Reshaping a minibinder for an S24 family peptidase

The target is an S24 family peptidase from Snodgrassella, possibly one domain of it. The binder is a 73-residue minibinder, altered by substitutions that are each tried on the best design so far, called here the working design.

Target sequence: MKTIQETYAERLEMLVQRYGQTKLAEVINSHAVLIQDWINSLKTDDENRISWHQVTKSIRQIEQLLGFERGWFDQPVQEGEFIKYSIQSELTKIPAYQVKQEHDAAESVQFRLLDIEKHLLYKSSDINNQSIKLLDIDRNWAVTHLLGLKLDDIALVTVFGDNMFPTLNESDVLFVDTSIKEFINDGVYLLSGSSNIRIRRLQRVFDEIHIINDNDKYSNQKIAVKDKVDLQVLAKVTRVWSLRRF
Starting design: MLTPEERREIYRAEQRFLLRILLAIAEMGGARITVILFNPGGGEVLRADVTDMSEEEIREMLRNFFDRAEEAQ

Backbone model:
Amino acid sequence: MKTIQETYAERLEMLVQRYGQTKLAEVINSHAVLIQDWINSLKTDDENRISWHQVTKSIRQIEQLLGFERGWFDQPVQEGEFIKYSIQSELTKIPAYQVKQEHDAAESVQFRLLDIEKHLLYKSSDINNQSIKLLDIDRNWAVTHLLGLKLDDIALVTVFGDNMFPTLNESDVLFVDTSIKEFINDGVYLLSGSSNIRIRRLQRVFDEIHIINDNDKYSNQKIAVKDKVDLQVLAKVTRVWSLRRF
Amino acid sequence: MLTPEERREIYRAEQRFLLRILLAIAEMGGARITVILFNPGGGEVLRADVTDMSEEEIREMLRNFFDRAEEAQ
Repeated sequence: MKTIQETYAERLEMLVQRYGQTKLAEVINSHAVLIQDWINSLKTDDENRISWHQVTKSIRQIEQLLGFERGWFDQPVQEGEFIKYSIQSELTKIPAYQVKQEHDAAESVQFRLLDIEKHLLYKSSDINNQSIKLLDIDRNWAVTHLLGLKLDDIALVTVFGDNMFPTLNESDVLFVDTSIKEFINDGVYLLSGSSNIRIRRLQRVFDEIHIINDNDKYSNQKIAVKDKVDLQVLAKVTRVWSLRRF
Repeated sequence: MLTPEERREIYRAEQRFLLRILLAIAEMGGARITVILFNPGGGEVLRADVTDMSEEEIREMLRNFFDRAEEAQ
């Protein structure tokens, strides 16, 4: 069983690996040396050197600045959580450190872009992949061509791999609704695995959820509906653009 | 720690990703499109209006950006 100090240290290390020590310090109005000193003190279990009021206050402030739920630091880091957190940050707003690019929302729409291939090649901690990628498109075009989508929650993703062939092809661009963070109905979903990101069809069949590769060369899985929270849902696919080929 | 070749491989993957999205949207036509990239600290590192760019121009713009990014490593 890990102590609360060990948990805090792991959560801080996770943030340092994601943002870099200097950049994390800038986001939270702190110094890079201070962050490293906290990690070292928490790891050595030196209770006499730590003011718990100051640690708790700083932890709650970091949660607010980075947009975590209160108590995020108190939760042990689980397998696969680092990549899930990295992807969720790319798909959603990240408070405070995200560069505020003022745009006139009446004239344009900004879409976040999620690069699945980058996450498959290397762990987020091994690359500087916390960069934000935006596509700014005029609103009139977006409303016309993307009718029926709630544009504020949409991210763009490219297909990687052939597990959803022929439903999805390598050149397809996916519009994913990032406000959907659990299984809600049958459809194609973006899921976080323990070491990768996956695109799967989810289908409820009685008291089971079937996790389906549309390509019949691949094997499928299923879980009980009572376990549906164990599906690490990142988003639901709502639109596919396919380039036509002969 | 990533080797220089591994970092280059990641940049090539990012370049392919952006190219696929920009070309798919440009093929629909009529859109005013700007791509914007930020580093993790929030600094803007690329802003490019690609509205009237040809496929070759988009490819060259991305290549030049990622070549400069690799040199800065």

All structures and all effects on binding described here are computed by a structure prediction model; none has been measured at the bench.

In the starting model, the binder's first helix lies across the target, and the strand after it pairs with a target strand. Along the helix, Phe17, Ile21, Ile25 and Met28 face largely nonpolar surface, including the target's Leu113, Leu135, Leu156 and Trp241. Glu14 forms salt bridges with the target's Lys118 and Lys133, and Arg16 with its Glu117. Binder residues 32, 34, 36 and 38 share backbone hydrogen bonds with the target's Asp138, Asp136, Leu134 and Ile132. The second helix has no listed contact.

Think of glutamate 9 to tyrosine with valine 35 to glycine as a large predicted downgrade to binding. Residue 9, on the first helix, has no steady partner beforehand; Val35, on the strand, lightly meets the target's Leu134 and Leu135. The variant yields no trustworthy placement, so its contacts cannot be read. Glycine's flexibility may unsettle the strand, though the two substitutions are not separated. The working design is unchanged.

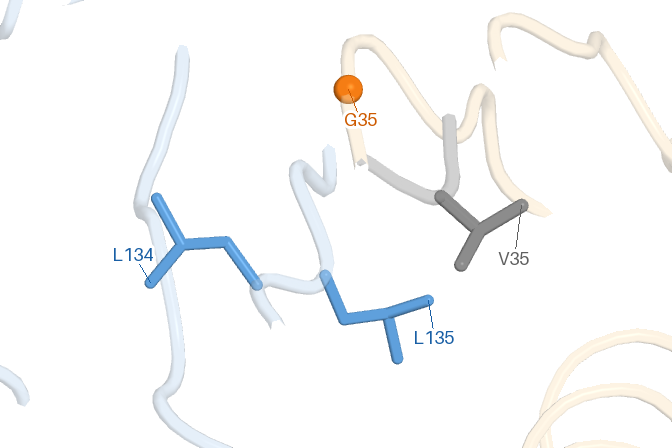
Valine 35 to glycine, with the old side chain gray, the new residue orange and the target's Leu134 and Leu135 blue; the variant is laid onto the earlier design's pose. Dashes in these pictures mark polar contacts in a single prediction; a bond that most other predictions lack is treated as absent in the text.

Note on alanine 31 to aspartate with arginine 32 to asparagine: predicted binding goes down. Both residues sit in the loop before the strand. Ala31 rests against the target's Trp141, and Arg32 holds Asp138 through backbone hydrogen bonds. Afterward Asp31 has only slight contacts, and Asn32 still touches Asp138 but without those bonds. Their loss may explain the result. Neither substitution is kept.

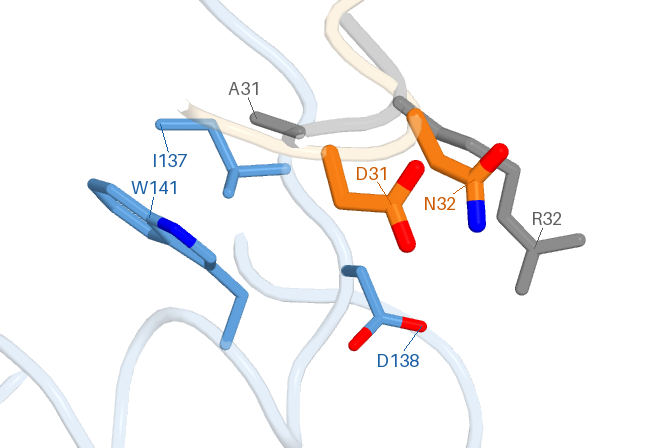
Alanine 31 to aspartate and arginine 32 to asparagine, near the target's Ile137, Asp138 and Trp141.

Isoleucine 10 to phenylalanine with leucine 18 to tryptophan — predicted call: far worse. On the first helix, Ile10 lies against the target's Lys118 and Tyr122, while Leu18 grazes Leu113 and Lys133. Both replacements are larger, and the model no longer places the binder with confidence. Added bulk may be hard to accommodate, but which residue matters more is unknown. The working design stands.

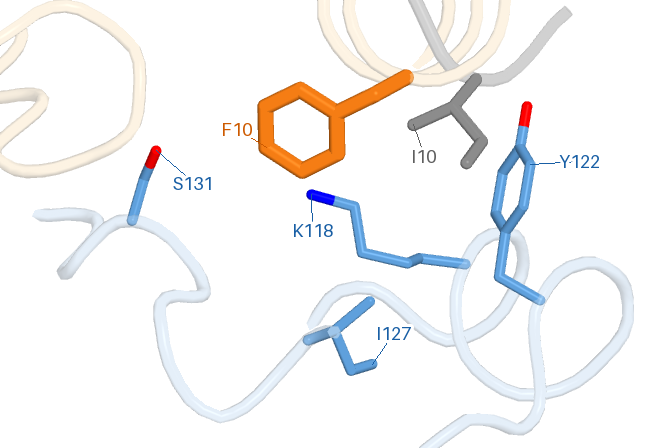
Isoleucine 10 to phenylalanine, near the target's Lys118, Tyr122, Ile127 and Ser131.

What glutamate 9 to arginine with phenylalanine 17 to tryptophan produces, where the target is concerned, is weaker predicted binding. Trp17 keeps all of Phe17's contacts, with Leu113, Leu114, Asp115, Lys133 and Thr158, and adds a hydrogen bond to Thr158. Arg9 only grazes Leu121. Nearby, however, Ile10 loses Lys118, Ala13 loses Glu117 and Glu14 loses its packing against Lys133. The larger ring may disturb its neighbors. The variant is set aside.

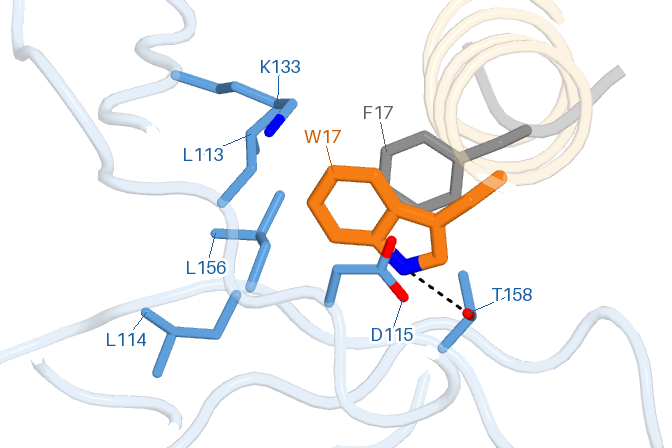
Phenylalanine 17 to tryptophan, near the target's Leu113, Leu114, Asp115, Lys133, Leu156 and Thr158.

Think of glutamate 27 to aspartate with proline 40 to alanine as a predicted upgrade to binding. Asp27, near the end of the first helix, keeps its contact with the target's Leu243. Ala40, in the loop after the strand, exchanges Gln130 for light touches on Gly20 and Asn129. Elsewhere, Ala24's backbone gains a hydrogen bond to Trp241, while Ile25 gains Leu156 but loses Ile137 and Trp241. These mixed changes do not explain the improvement. Both substitutions enter the working design.

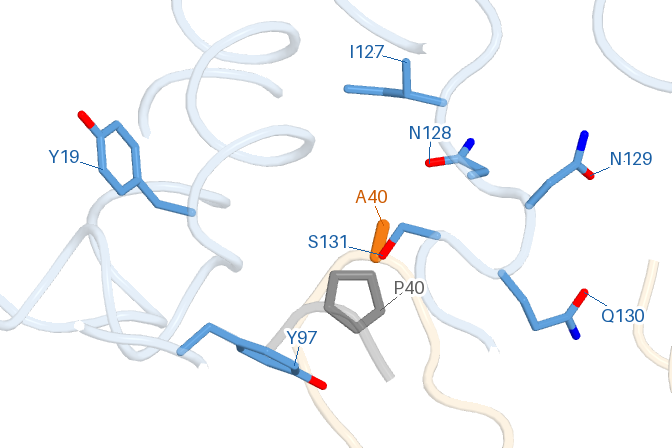
Proline 40 to alanine, near the target's Tyr19, Tyr97, Ile127, Asn128, Asn129, Gln130 and Ser131.

Note on arginine 20 to tyrosine with isoleucine 25 to tryptophan: predicted binding goes down by a large margin. Tyr20 moves from the target's Thr158 to Ser171. Trp25 reaches far more than Ile25 did, meeting Phe111, Leu135, Ile137, Trp141, Leu156, Phe175 and Trp241. Yet Ala24 and Arg32 lose backbone hydrogen bonds to Trp241 and Asp138. The added contacts do not account for the decline; tryptophan's size may carry a cost they do not show. Ile25 and Arg20 remain.

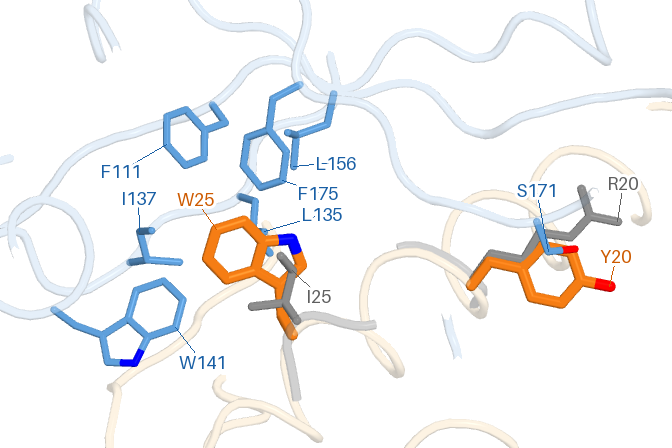
Arginine 20 to tyrosine and isoleucine 25 to tryptophan, near the target's Phe111, Leu135, Ile137, Trp141, Leu156, Ser171 and Phe175.

Glycine 30 to alanine with asparagine 39 to aspartate — predicted call: no real difference. Ala30, in the loop after the first helix, settles more firmly against the target's Trp141. Asp39 grazes Gln130 and Ser131 just as Asn39 did. Meanwhile Gly29's backbone bond to Trp141 disappears, as do Ala31's contact with Trp141 and Arg32's with Asp138. Gains and losses may offset one another. Neither substitution is carried forward.

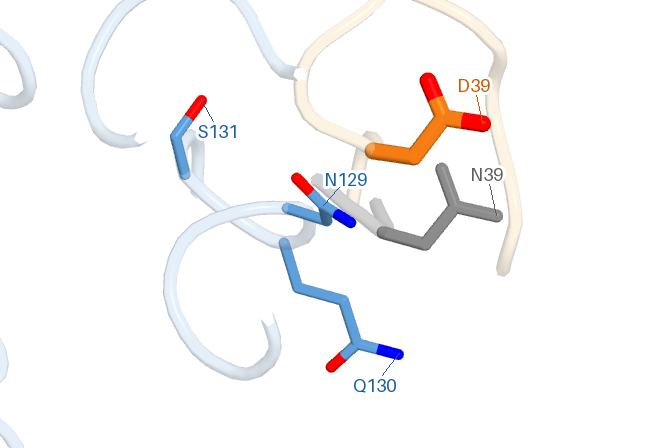
Asparagine 39 to aspartate, near the target's Asn129, Gln130 and Ser131.

What isoleucine 25 to phenylalanine with glycine 30 to alanine produces, where the target is concerned, is tighter predicted binding. Ile25 had touched only Leu156; Phe25 also reaches Phe111, Leu135, Ile137, Trp141 and Phe175. Ala30 again rests on Trp141, and Ala31 takes over the backbone pairing with Asp138 from Arg32. A flat aromatic side chain plausibly suits this nonpolar surface, though the pair is not separated. Both substitutions join the working design.

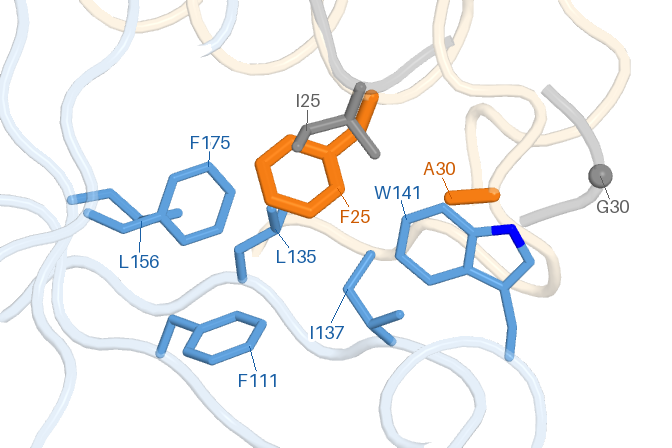
Isoleucine 25 to phenylalanine and glycine 30 to alanine, near the target's Phe111, Leu135, Ile137, Trp141, Leu156 and Phe175.

Think of glutamate 9 to arginine with alanine 31 to glutamine as a neutral edit for predicted binding. Arg9 grazes the target's Leu121, as Glu9 did. Gln31 keeps both the backbone pairing and the packing with Asp138. Phe25 gains Trp241, but Ile21 and Ala24 lose Val173. The preserved backbone pairing may be why residue 31 tolerates the longer side chain. The working design keeps Glu9 and Ala31.

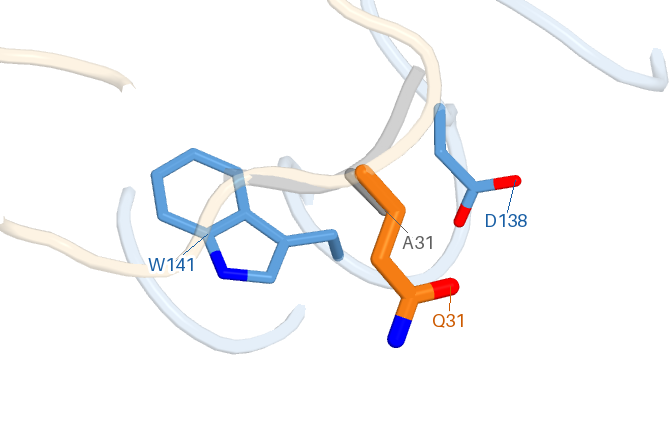
Alanine 31 to glutamine, near the target's Asp138 and Trp141.

Note on methionine 28 to arginine with arginine 32 to glycine: predicted binding goes up. At the end of the first helix, Met28 had lain against the target's Trp141, Phe175 and Trp241. Arg28 keeps only Trp241, but its side chain hydrogen-bonds to the backbone of Ser242. Gly32 gives up a salt bridge with Asp138 and a bond to the backbone of Glu107. The binder also shifts its pose. The new polar contact at residue 28 may outweigh these losses. Both substitutions are kept.

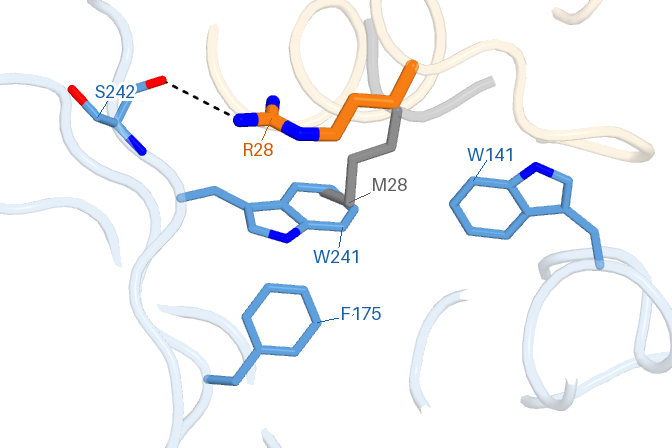
Methionine 28 to arginine, near the target's Trp141, Phe175, Trp241 and Ser242.

Isoleucine 21 to leucine with alanine 24 to tyrosine — predicted call: far worse. Leu21 exchanges the target's Leu156 for Leu113. Tyr24 adds packing against Val173 and Leu243, and side-chain hydrogen bonds to the backbone of Ser171 and Leu243. The pose shifts, however, and Asp27 loses its salt bridge with Arg245. Replacing a very small residue with a large one may force that movement. The working design retains Ile21 and Ala24.

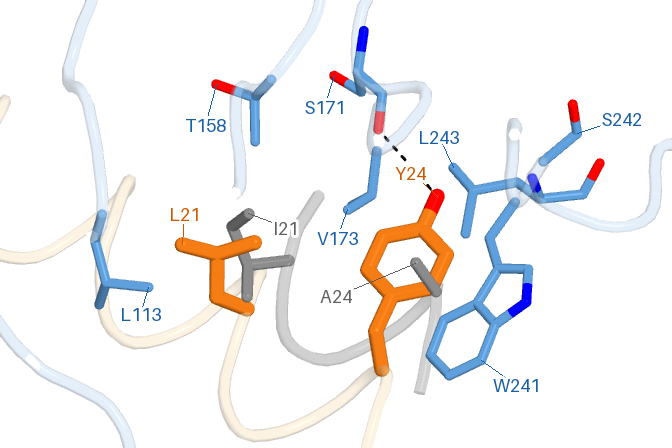
Isoleucine 21 to leucine and alanine 24 to tyrosine, near the target's Leu113, Thr158, Ser171, Val173, Trp241, Ser242 and Leu243.

What alanine 31 to glutamate with phenylalanine 66 to tyrosine produces, where the target is concerned, is essentially unaltered predicted binding. Glu31 keeps the backbone pairing with Asp138, despite placing a like charge nearby. Residue 66, on the second helix, has no steady target contact before or after. The pose shifts, but the retained pairing may offset the unfavorable charge. Neither substitution is adopted.

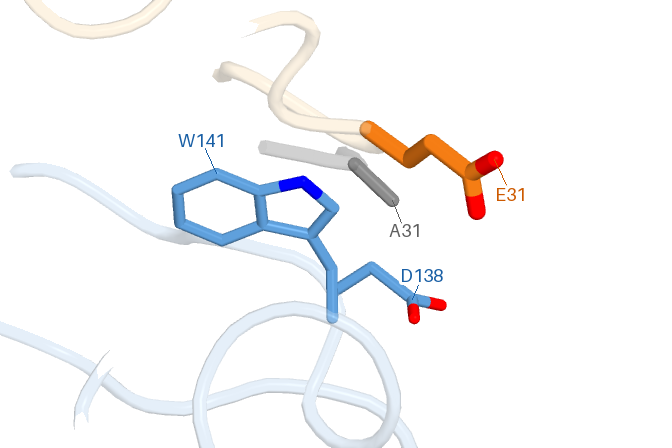
Alanine 31 to glutamate, near the target's Asp138 and Trp141.

Think of glutamate 9 to arginine with phenylalanine 38 to tyrosine as another neutral edit for predicted binding. Arg9 still only grazes the target's Leu121. Tyr38, on the strand, keeps its backbone pairing with Ile132 and its packing against Ile132 and Leu134, but loses Gln101. Asp27's salt bridge with Arg245 also goes. Tyrosine retains an aromatic ring, which may be why it substitutes acceptably. The working design is unchanged.

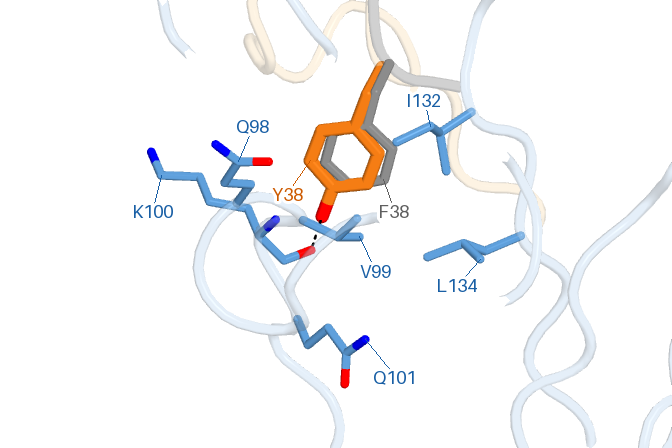
Phenylalanine 38 to tyrosine, near the target's Gln98, Val99, Lys100, Gln101, Ile132 and Leu134.

Note on alanine 13 to methionine with aspartate 27 to alanine: predicted binding stays about where it was. Met13 leaves the target's Glu117 for Lys118, Leu121 and Tyr122. Ala27 gives up the salt bridge with Arg245 and has no steady contact. The pose shifts too. Methionine's wider reach may compensate for the lost charge pair, but the substitutions are not tested apart. Ala13 and Asp27 stay.

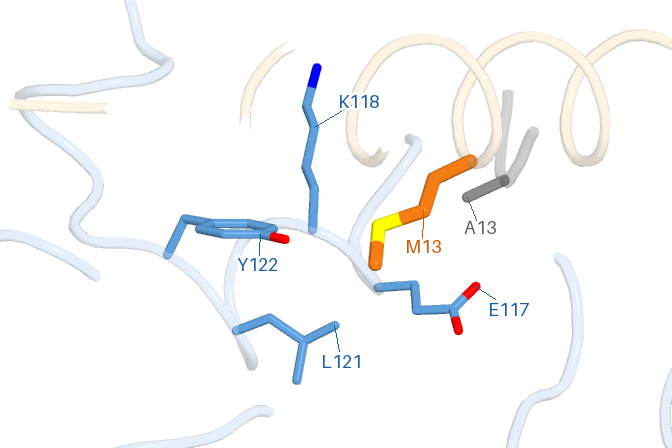
Alanine 13 to methionine, near the target's Glu117, Lys118, Leu121 and Tyr122.

Isoleucine 10 to valine with phenylalanine 17 to valine — predicted call: worse. Val10 exchanges the target's Lys118 and Leu121 for Tyr122. Val17 retains only slight contact with Asp115 and Thr158, losing Leu113, Leu114, Lys133 and Val157. The pose shifts and Asp27 loses Arg245. Valine is probably too small to cover the surface Phe17 covers. Neither substitution is kept.

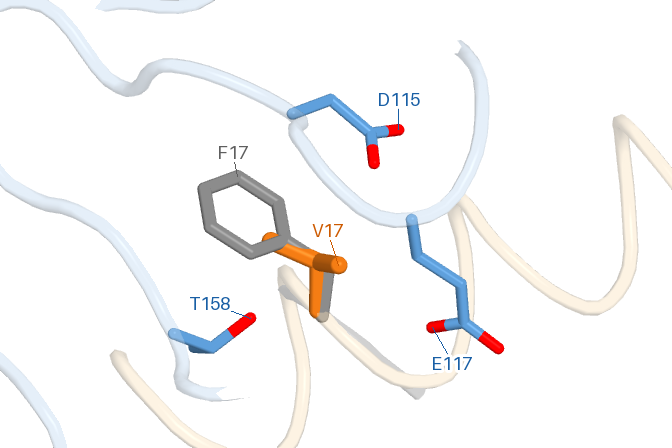
Phenylalanine 17 to valine, near the target's Asp115, Glu117 and Thr158, with the old binder laid onto the new pose.

The best design overall is therefore the one that adopted methionine 28 to arginine and arginine 32 to glycine, on top of isoleucine 25 to phenylalanine, glutamate 27 to aspartate, glycine 30 to alanine and proline 40 to alanine. Its predicted binding is far better than the starting design's, and its modelled interface is confident.

Final design: MLTPEERREIYRAEQRFLLRILLAFADRGAAGITVILFNAGGGEVLRADVTDMSEEEIREMLRNFFDRAEEAQ

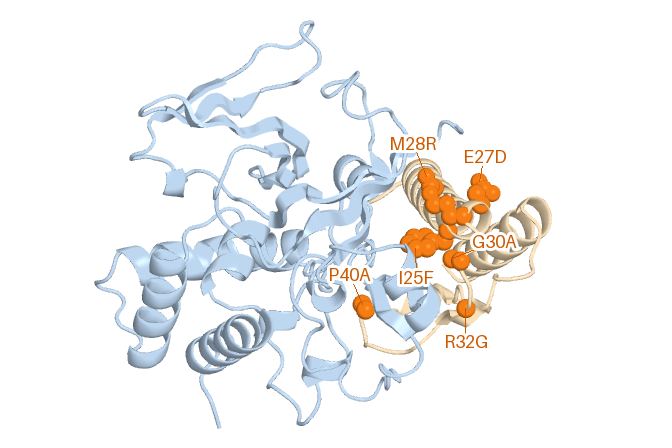
The whole final complex, with the target pale blue, the binder pale orange and the side chains that differ from the start shown as orange spheres.

The predictions favor a binder that covers this target's nonpolar surface with side chains of suitable size. Position 17 favors phenylalanine: the variants with tryptophan or valine there both fare worse, each alongside another substitution. Position 25 also appears to favor phenylalanine, while the variant with tryptophan, paired with a change at 20, falls far behind. Isoleucine is the safest choice seen at 10, and small alanine at 24, though partner substitutions leave both lessons uncertain.

Around this core, polar groups help where they find partners. Arg28 reaches the backbone of Ser242, and Glu14 and Arg16 face target residues of opposite charge. Asp27's salt bridge with Arg245 seems less critical, since a variant without it holds level. The strand should keep its backbone pairing with target residues 132 to 138; glycine at 35 is a risk. Position 38 accepts phenylalanine or tyrosine, and 31 tolerates several side chains when its pairing with Asp138 survives. Above all, the predictions caution against judging a substitution by added contacts alone: larger side chains at 24 and 25 gain many, in variants that do far worse.